# A minibinder for an AsnC family regulator, side chain by side chain

Our target is an AsnC family transcriptional regulator from Acidobacteriaceae: MELDRIDCALLEHLQKDARTPYAELGRRVGLSTPSVIERVRKMEDAEVIRGYHAQVAPENVGLPMRAFIKVTIAGDKLEKFATVVRRVPEVREAHRVTGAESYIVQVAVRDIAHLEKVIDALAPYVATQTSLVLASAIEWNPVIPVAPVLR

We start from this 91-residue minibinder: GKKSVTIELEDNKLKVIIEDGNIIRYIEIERSGDDLTISYKREREDEDGEKTIQTFKLELKPKDEEPWKRIKKVLKIVFKSLAKMIKEVLQ

Modelled complex:
């Protein structure tokens, strides 16, 4: 799907507040409500918009410790690791990264003992290196879409 | 045995070893000038002799530009966790 400038503006507004009524979005971008609905639906169907979620602060729901775990996995165990990580509810993100067969996994936990249990579930028989999050300069930023350059 | 707590203080370095069955935790807290370093290593050995190893290192430098209120909160959680682990071994 190719985005125009109106699509990009809608994406910026929706990322700021996904509960913005479509009529209000229309006023902001100069479109009728049906036109906004059609554009948003097309972006959803094309997976430009993959969903809508509440942004929860883990520290306010009993998970005040966040960490990034680097896991070094042998190549013959990578498929098993991917399956295991999907089953661990404390995992917020898991990414295979460049370098020798490594994953970076973000978790939210209560304390070190909880983190130990998560490591035992994720990466038995391997060494992990964990970085505890002390502070976040940016918790979340919207993705700035790029419209095609008009000629 | 299987359960022990070893605490050693050498100059600016506090070493704590917590043994709890097949789990050994090594904690080292070092003060160098105004800097504080906490090093943590946990080894868990399964029935086949295979080891799970978890490490982290926390390096704190006392510059006022850091968000110390949030850092102190994380430190409090870390120390509370370690104290709980020690209490569980000594019971």
């Amino acid at each position: 799907m190719e985005l125009d400038r109106i699509d990009c503006a809608l994406l910026e507004h929706l990322q700021k507040d996904a509960r913005t009524p479509y009529a209000e979005l229309g006023r902001r971008v100069g479109l009728s409500t049906p036109s906004v609905i059609e554009r948003v639906r097309k972006m959803e169907d094309a997976e430009v918009i993959r969903g809508y979620h509440a942004q929860v602060a883990p520290e306010n729901v009993g998970l005040p410790m966040r960490a990034f775990i680097k896991v070094t996995i042998a190549g013959d165990k990578l498929e098993k690791f991917a399956t295991v990580v999907r089953r661990v509810p404390e995992v917020r993100e898991a990414h295979r990264v460049t370098g020798a067969e490594s994953y970076i996994v973000q978790v939210a936990v209560r304390d070190i003992a909880h983190l130990e249990k998560v490591i035992d579930a994720l990466a038995p028989y391997v060494a992990t290196q964990t970085s505890l999050v002390l502070a976040s300069a940016i918790e979340w930023n919207p993705v700035i879409p790029v419209a095609p350059v008009l000629r | 045995g299987k359960k022990s707590v070893t605490i050693e203080l050498e100059d600016n370095k506090l070493k704590v070893i917590i043994e709890d069955g097949n789990i050994i935790r090594y904690i080292e807290i070092e003060r160098s000038g105004d800097d504080l370093t906490i090093s943590y290593k946990r080894e868990r050995e399964d029935e086949d002799g295979e080891k799970t190893i978890q490490t982290f290192k926390l390096e704190l430098k006392p510059k006022d530009e850091e968000p110390w209120k949030r850092i102190k909160k994380v430190l409090k959680i870390v120390f509370k966790s370690l104290a709980k682990m020690i209490k569980e071994v000594l019971q």

Let's begin with the site. A target helix presents hydrophobic I112 and acidic E116 and D120. Nearby, a stretch from Y125 to A135 offers an exposed strand edge and the leucines L132 and L134. The binder meets these mainly with its fourth and fifth strands and its helix.

All the structures and binding outcomes here are computed, and none has been measured. At each step we mutate the best design so far, the parent sequence, and compare the variant with it.

## The acidic face of the target helix

Our first step is R44K, on the binder's fourth strand. The arginine lies against the target's D120 and forms a salt bridge with it. The predicted consequence is stronger binding. Lysine keeps the salt bridge without the packing, so the charge seems sufficient, though the contacts don't explain the gain. We carry K44 forward.

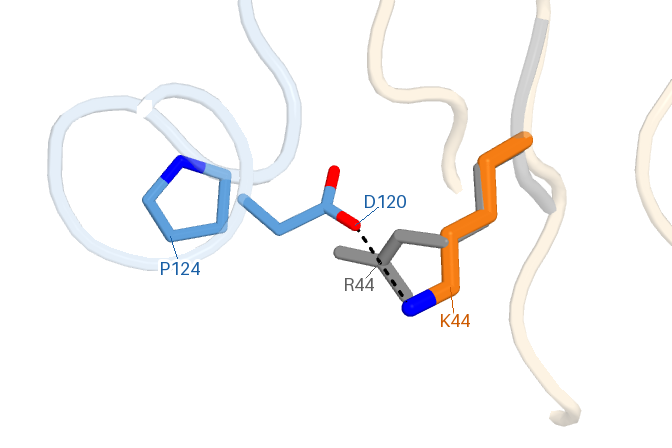
R44K near target D120 and P124, with the old side chain gray, the new one orange and target residues blue. The close-ups each come from a single predicted structure, whose polar contacts are dashed; some don't hold up in repeat predictions, and the text doesn't count them.

Next is Y40K, on the same strand, where tyrosine touches the target's I112 and hydrogen-bonds to its E116. This variant is expected to associate far less readily than the parent sequence. No reliable bound arrangement emerges. Although lysine could pair with an acid, it probably cannot replace the ring against I112.

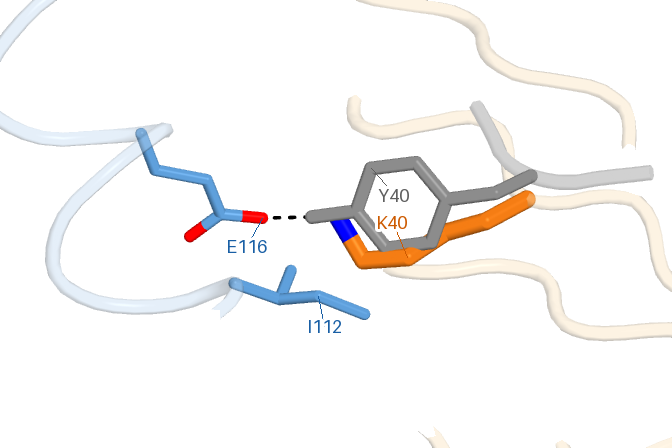
Y40K beside target I112 and E116.

Now we combine Y40E with S81F. Besides that tyrosine, we replace a serine on the binder's helix that touches the target's I112 and hydrogen-bonds to its backbone. The double change badly hurts predicted binding. Again the complex cannot be placed with confidence. Glutamate may repel the target's E116 and phenylalanine may crowd its helix, but we cannot separate their effects.

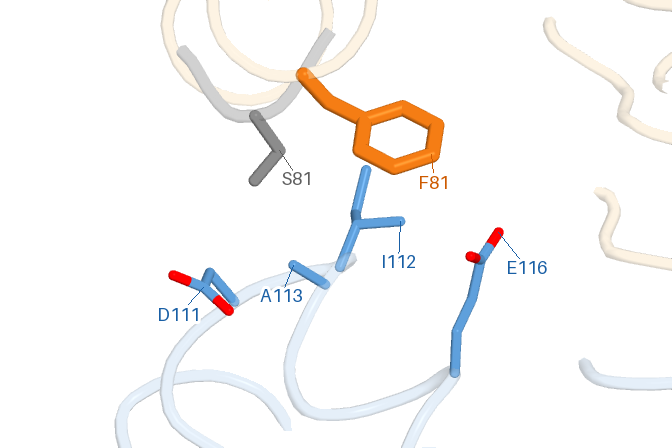
S81F with target D111, I112, A113 and E116.

With R42V, we replace a fourth-strand arginine that forms salt bridges with the target's E116 and D120. Taken on its own, this mutation appears to strongly disfavor modelled binding. We have no trustworthy structure to inspect, but a short, uncharged valine presumably leaves those acids without an important partner. We keep R42.

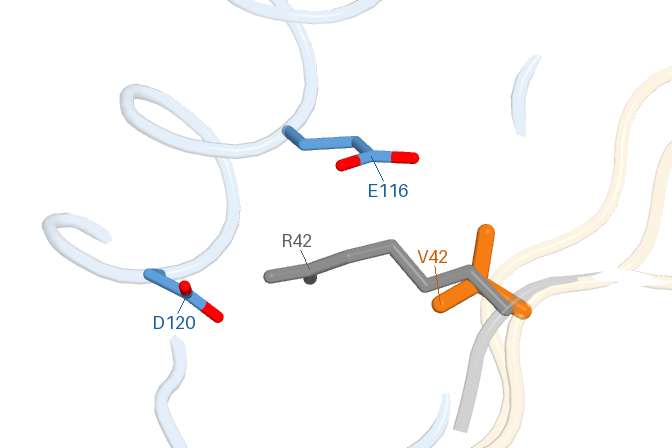
R42V alongside target E116 and D120.

## The strand edge and its neighbors

On the binder's fifth strand we try I53T. The isoleucine's backbone pairs with the target's V126 and T128, while its side chain rests on A127. The consequence is weaker predicted binding. Threonine retains only the pairing with T128. The binder's E50 and T52 also lose the target's Y125, and its Q54 loses the target's E116. A hydrophobic side chain here may help seat the whole strand.

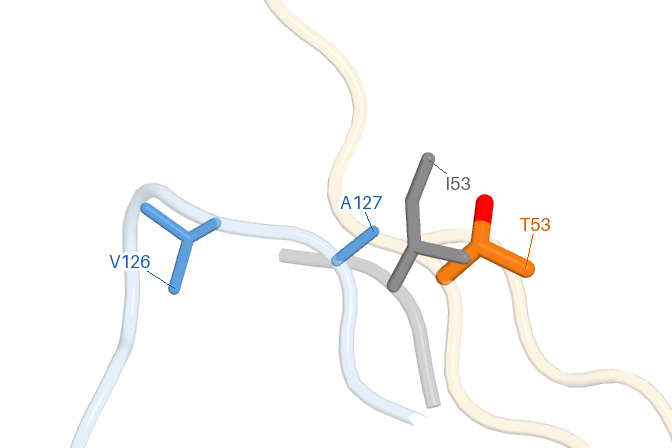
I53T next to target V126 and A127.

D46I replaces a fourth-strand aspartate lying against the target's Y125. The variant is predicted to associate about as readily as the parent sequence. Isoleucine still touches Y125, but the binder's E50 and T52 let go of it, and I53 stops pairing with the target's V126. New hydrogen bonds from the binder's Q54 to the target's D120 and E116 backbone may compensate. We keep D46.

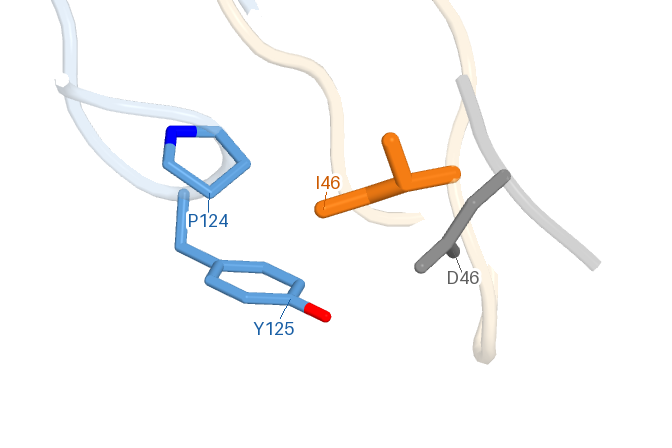
D46I with target P124 and Y125.

Then comes F56M, on the fifth strand, where phenylalanine sits among the target's I112, T130 and L132. The change helps predicted binding. Methionine reaches the same residues, although the binder's Q54 and L58 lose contact with the target's E116 and L134, respectively. Perhaps a flexible hydrophobic chain fits this space better than a rigid ring. M56 joins the parent sequence.

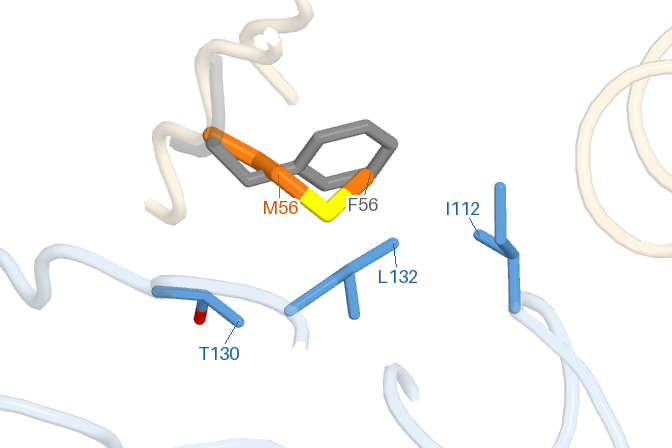
F56M among target I112, T130 and L132.

We return to position 46 with D46N. In the current parent sequence, the aspartate both touches the target's Y125 and hydrogen-bonds to it. By itself, this mutation appears to disfavor computed binding. Asparagine keeps the contact but loses the hydrogen bond. That may matter in this background, but isoleucine was tolerated earlier without that bond, so the explanation is incomplete.

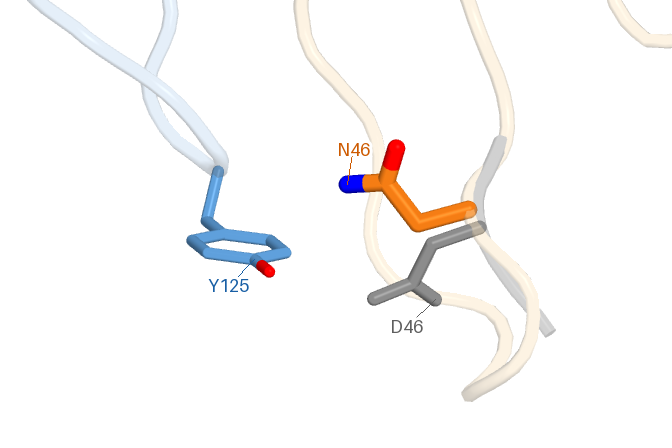
D46N beside target Y125.

## Around the target's leucines

P67N changes a binder loop proline that rests against the target's A135. The predicted consequence is essentially preserved binding. Asparagine touches the same alanine, suggesting that this contact doesn't depend on proline's ring. The parent sequence stays as it is.

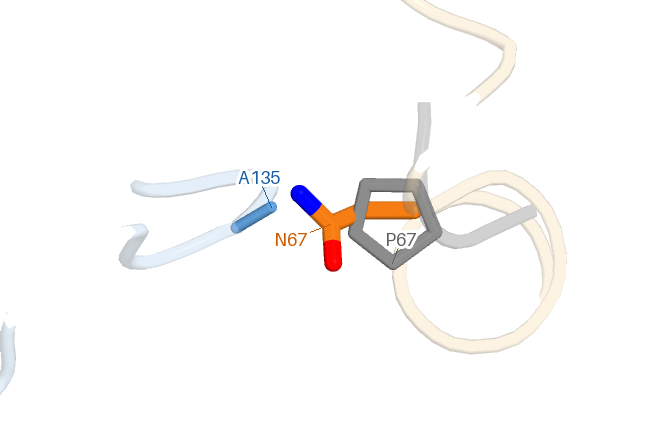
P67N near target A135.

Now consider M56R, at the methionine lodged between the target's I112, T130 and L132. This variant is expected to associate much less readily than the parent sequence. Its position on the target is too uncertain to interpret. Since phenylalanine and methionine both fit, the likely problem is burying a charge in largely nonpolar surroundings.

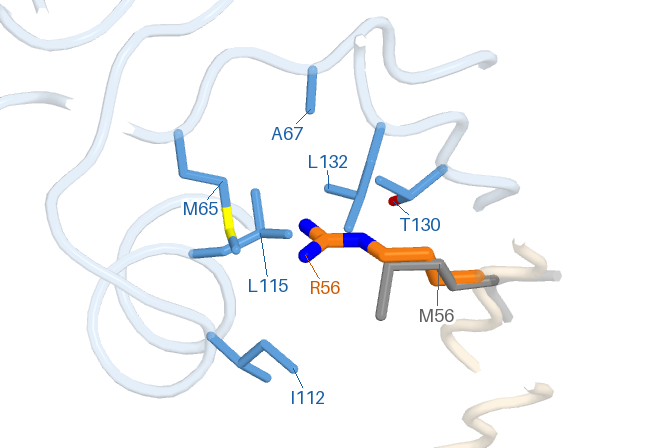
M56R laid onto the earlier design's pose, with target M65, A67, I112, L115, T130 and L132.

On the binder's helix, V74I enlarges a valine that contacts the target's L134. The change is roughly neutral for predicted binding. Isoleucine only grazes the target's P64, L132, V133 and L134, and the binder's D46 and R70 lose their hydrogen bonds to the target. The extra carbon seems to buy nothing, and we keep valine.

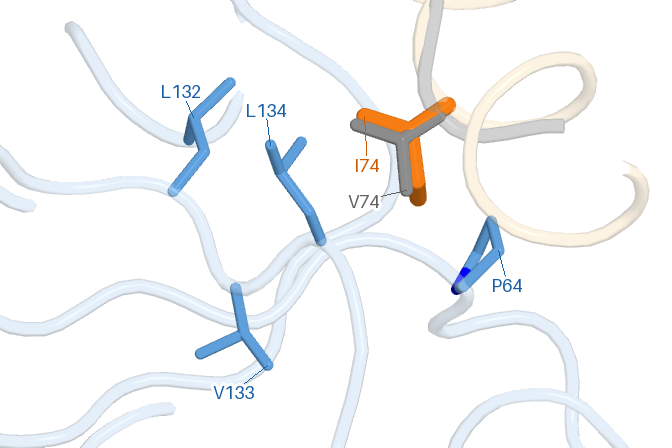
V74I with target P64, L132, V133 and L134.

One helical turn away, R70E reverses the charge of an arginine that hydrogen-bonds to the backbone of the target's S136. Taken alone, it appears to favor modelled binding. Glutamate gives up that bond and settles against the target's A135. Its shorter reach or its charge may suit this spot, though the contacts don't tell us which. We carry E70 forward.

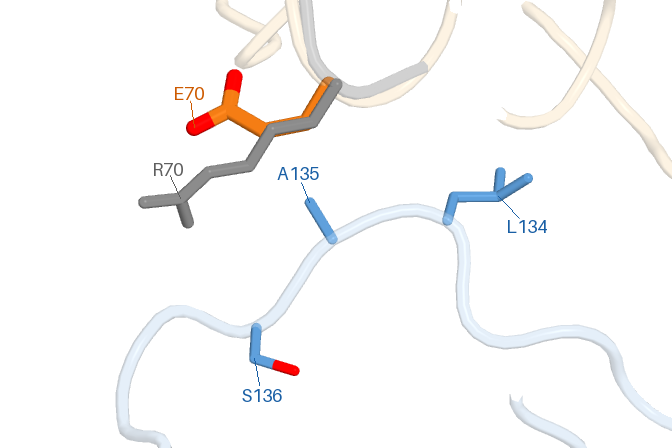
R70E alongside target L134, A135 and S136.

## The target helix and the flanking loop

R42H revisits the arginine that bridges the target's E116 and D120. The predicted consequence is greatly weakened binding. Histidine still touches E116, but the salt bridges vanish, and the binder's M56 loses the target's I112. New hydrogen bonds from the binder's Q54 don't rescue it. Together with valine, this suggests that position 42 needs both length and positive charge.

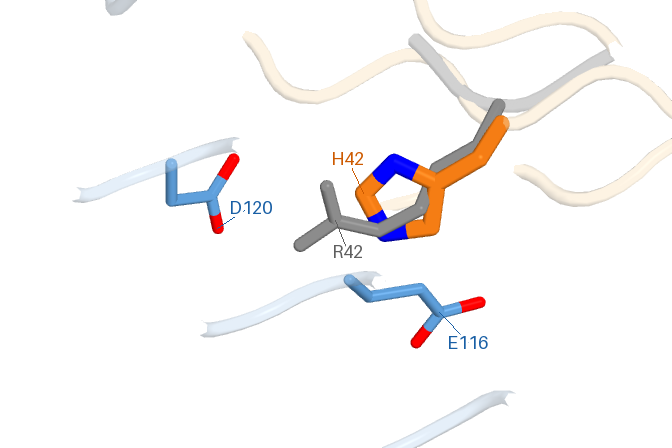
R42H beside target E116 and D120.

M85A shortens a methionine on the binder's helix that covers the target's I112 and A113. The variant is predicted to associate far less readily than the parent sequence. Alanine makes no lasting contact, and the binder's M56 also slips away from I112. We probably lose useful hydrophobic cover over this end of the target helix.

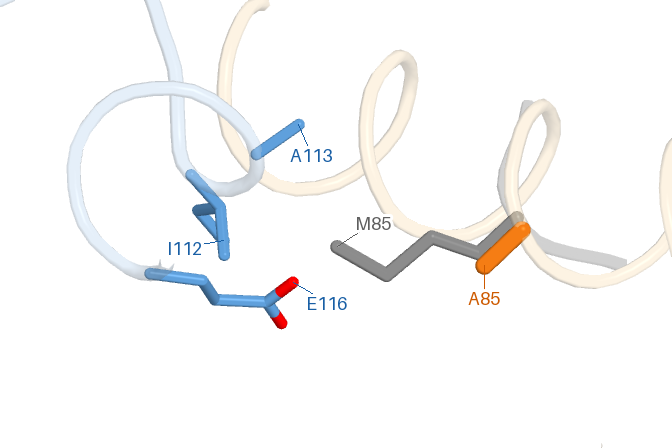
M85A near target I112, A113 and E116.

Next we pair P67N with L82F. The loop proline touches the target's A135, while the helix leucine only brushes its I112. The combined change helps predicted binding. N67 keeps the alanine contact and F82 now presses against I112, although the binder's M85 loses the target's A113. P67N alone was neutral in an earlier parent sequence, which points toward the larger ring, but L82F is untested alone. We keep both mutations.

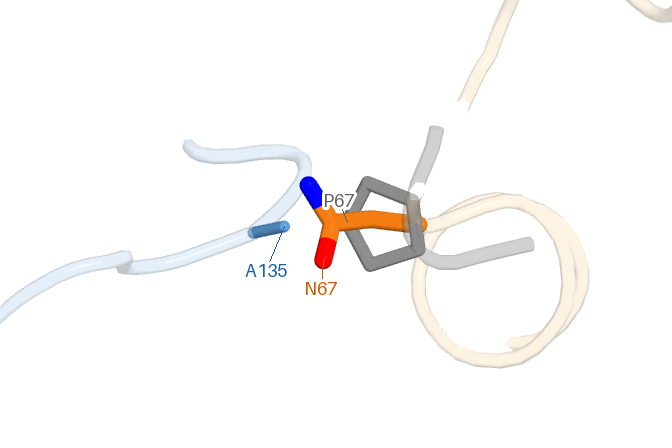
P67N next to target A135.

I71A trims an isoleucine on the binder's helix that leans on the target's L134. On its own, it appears about neutral for computed binding. Alanine scarcely reaches L134, but the binder's L60 now makes contact there, perhaps filling in. The parent sequence keeps I71.

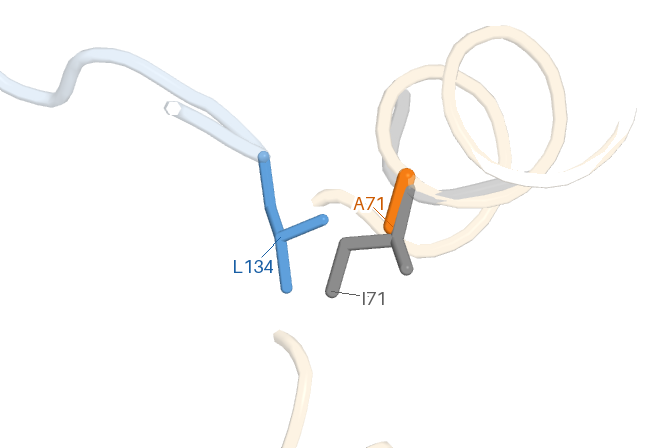
I71A beside target L134.

## The whole interface

Our best design carries R44K, F56M, P67N, R70E and L82F, and its predicted binding is far better than that of the starting design.

Here is its sequence: GKKSVTIELEDNKLKVIIEDGNIIRYIEIERSGDDLTISYKREKEDEDGEKTIQTMKLELKPKDEENWKEIKKVLKIVFKSFAKMIKEVLQ

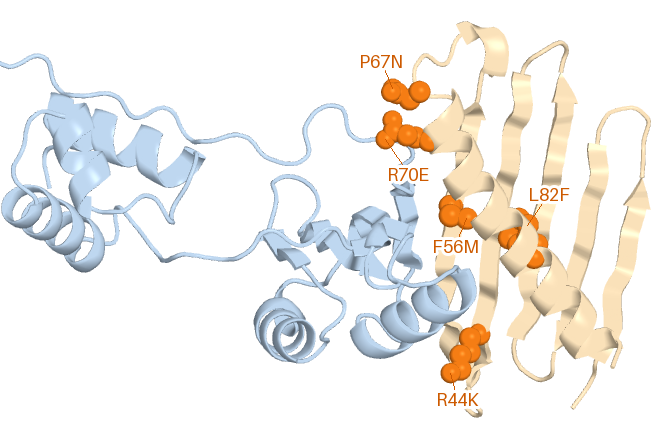
The whole final complex, with the target pale blue, the binder pale orange and side chains that differ from the start as orange spheres.

So what does this target want? Opposite its E116 and D120, the predictions favor long, positive binder side chains: arginine at 42 and lysine at 44. Around its I112, they favor tyrosine at 40, methionine at 85 and probably phenylalanine at 82. Along its strand edge, they favor backbone pairing through binder positions 53 and 55, with isoleucine over threonine at 53 and flexible, hydrophobic methionine at 56.

Near the target's L134 and A135, the predictions are more forgiving. Binder positions 67, 71 and 74 tolerate the substitutions we tried, and glutamate does better than arginine at 70.

They argue against putting a charge at binder positions 40 or 56, removing the charge at 42, trimming 85 to alanine, or using asparagine at 46. Overall, they favor a binder that pairs with the exposed strand, covers the hydrophobic patch and reaches the acids beside it with positive charges.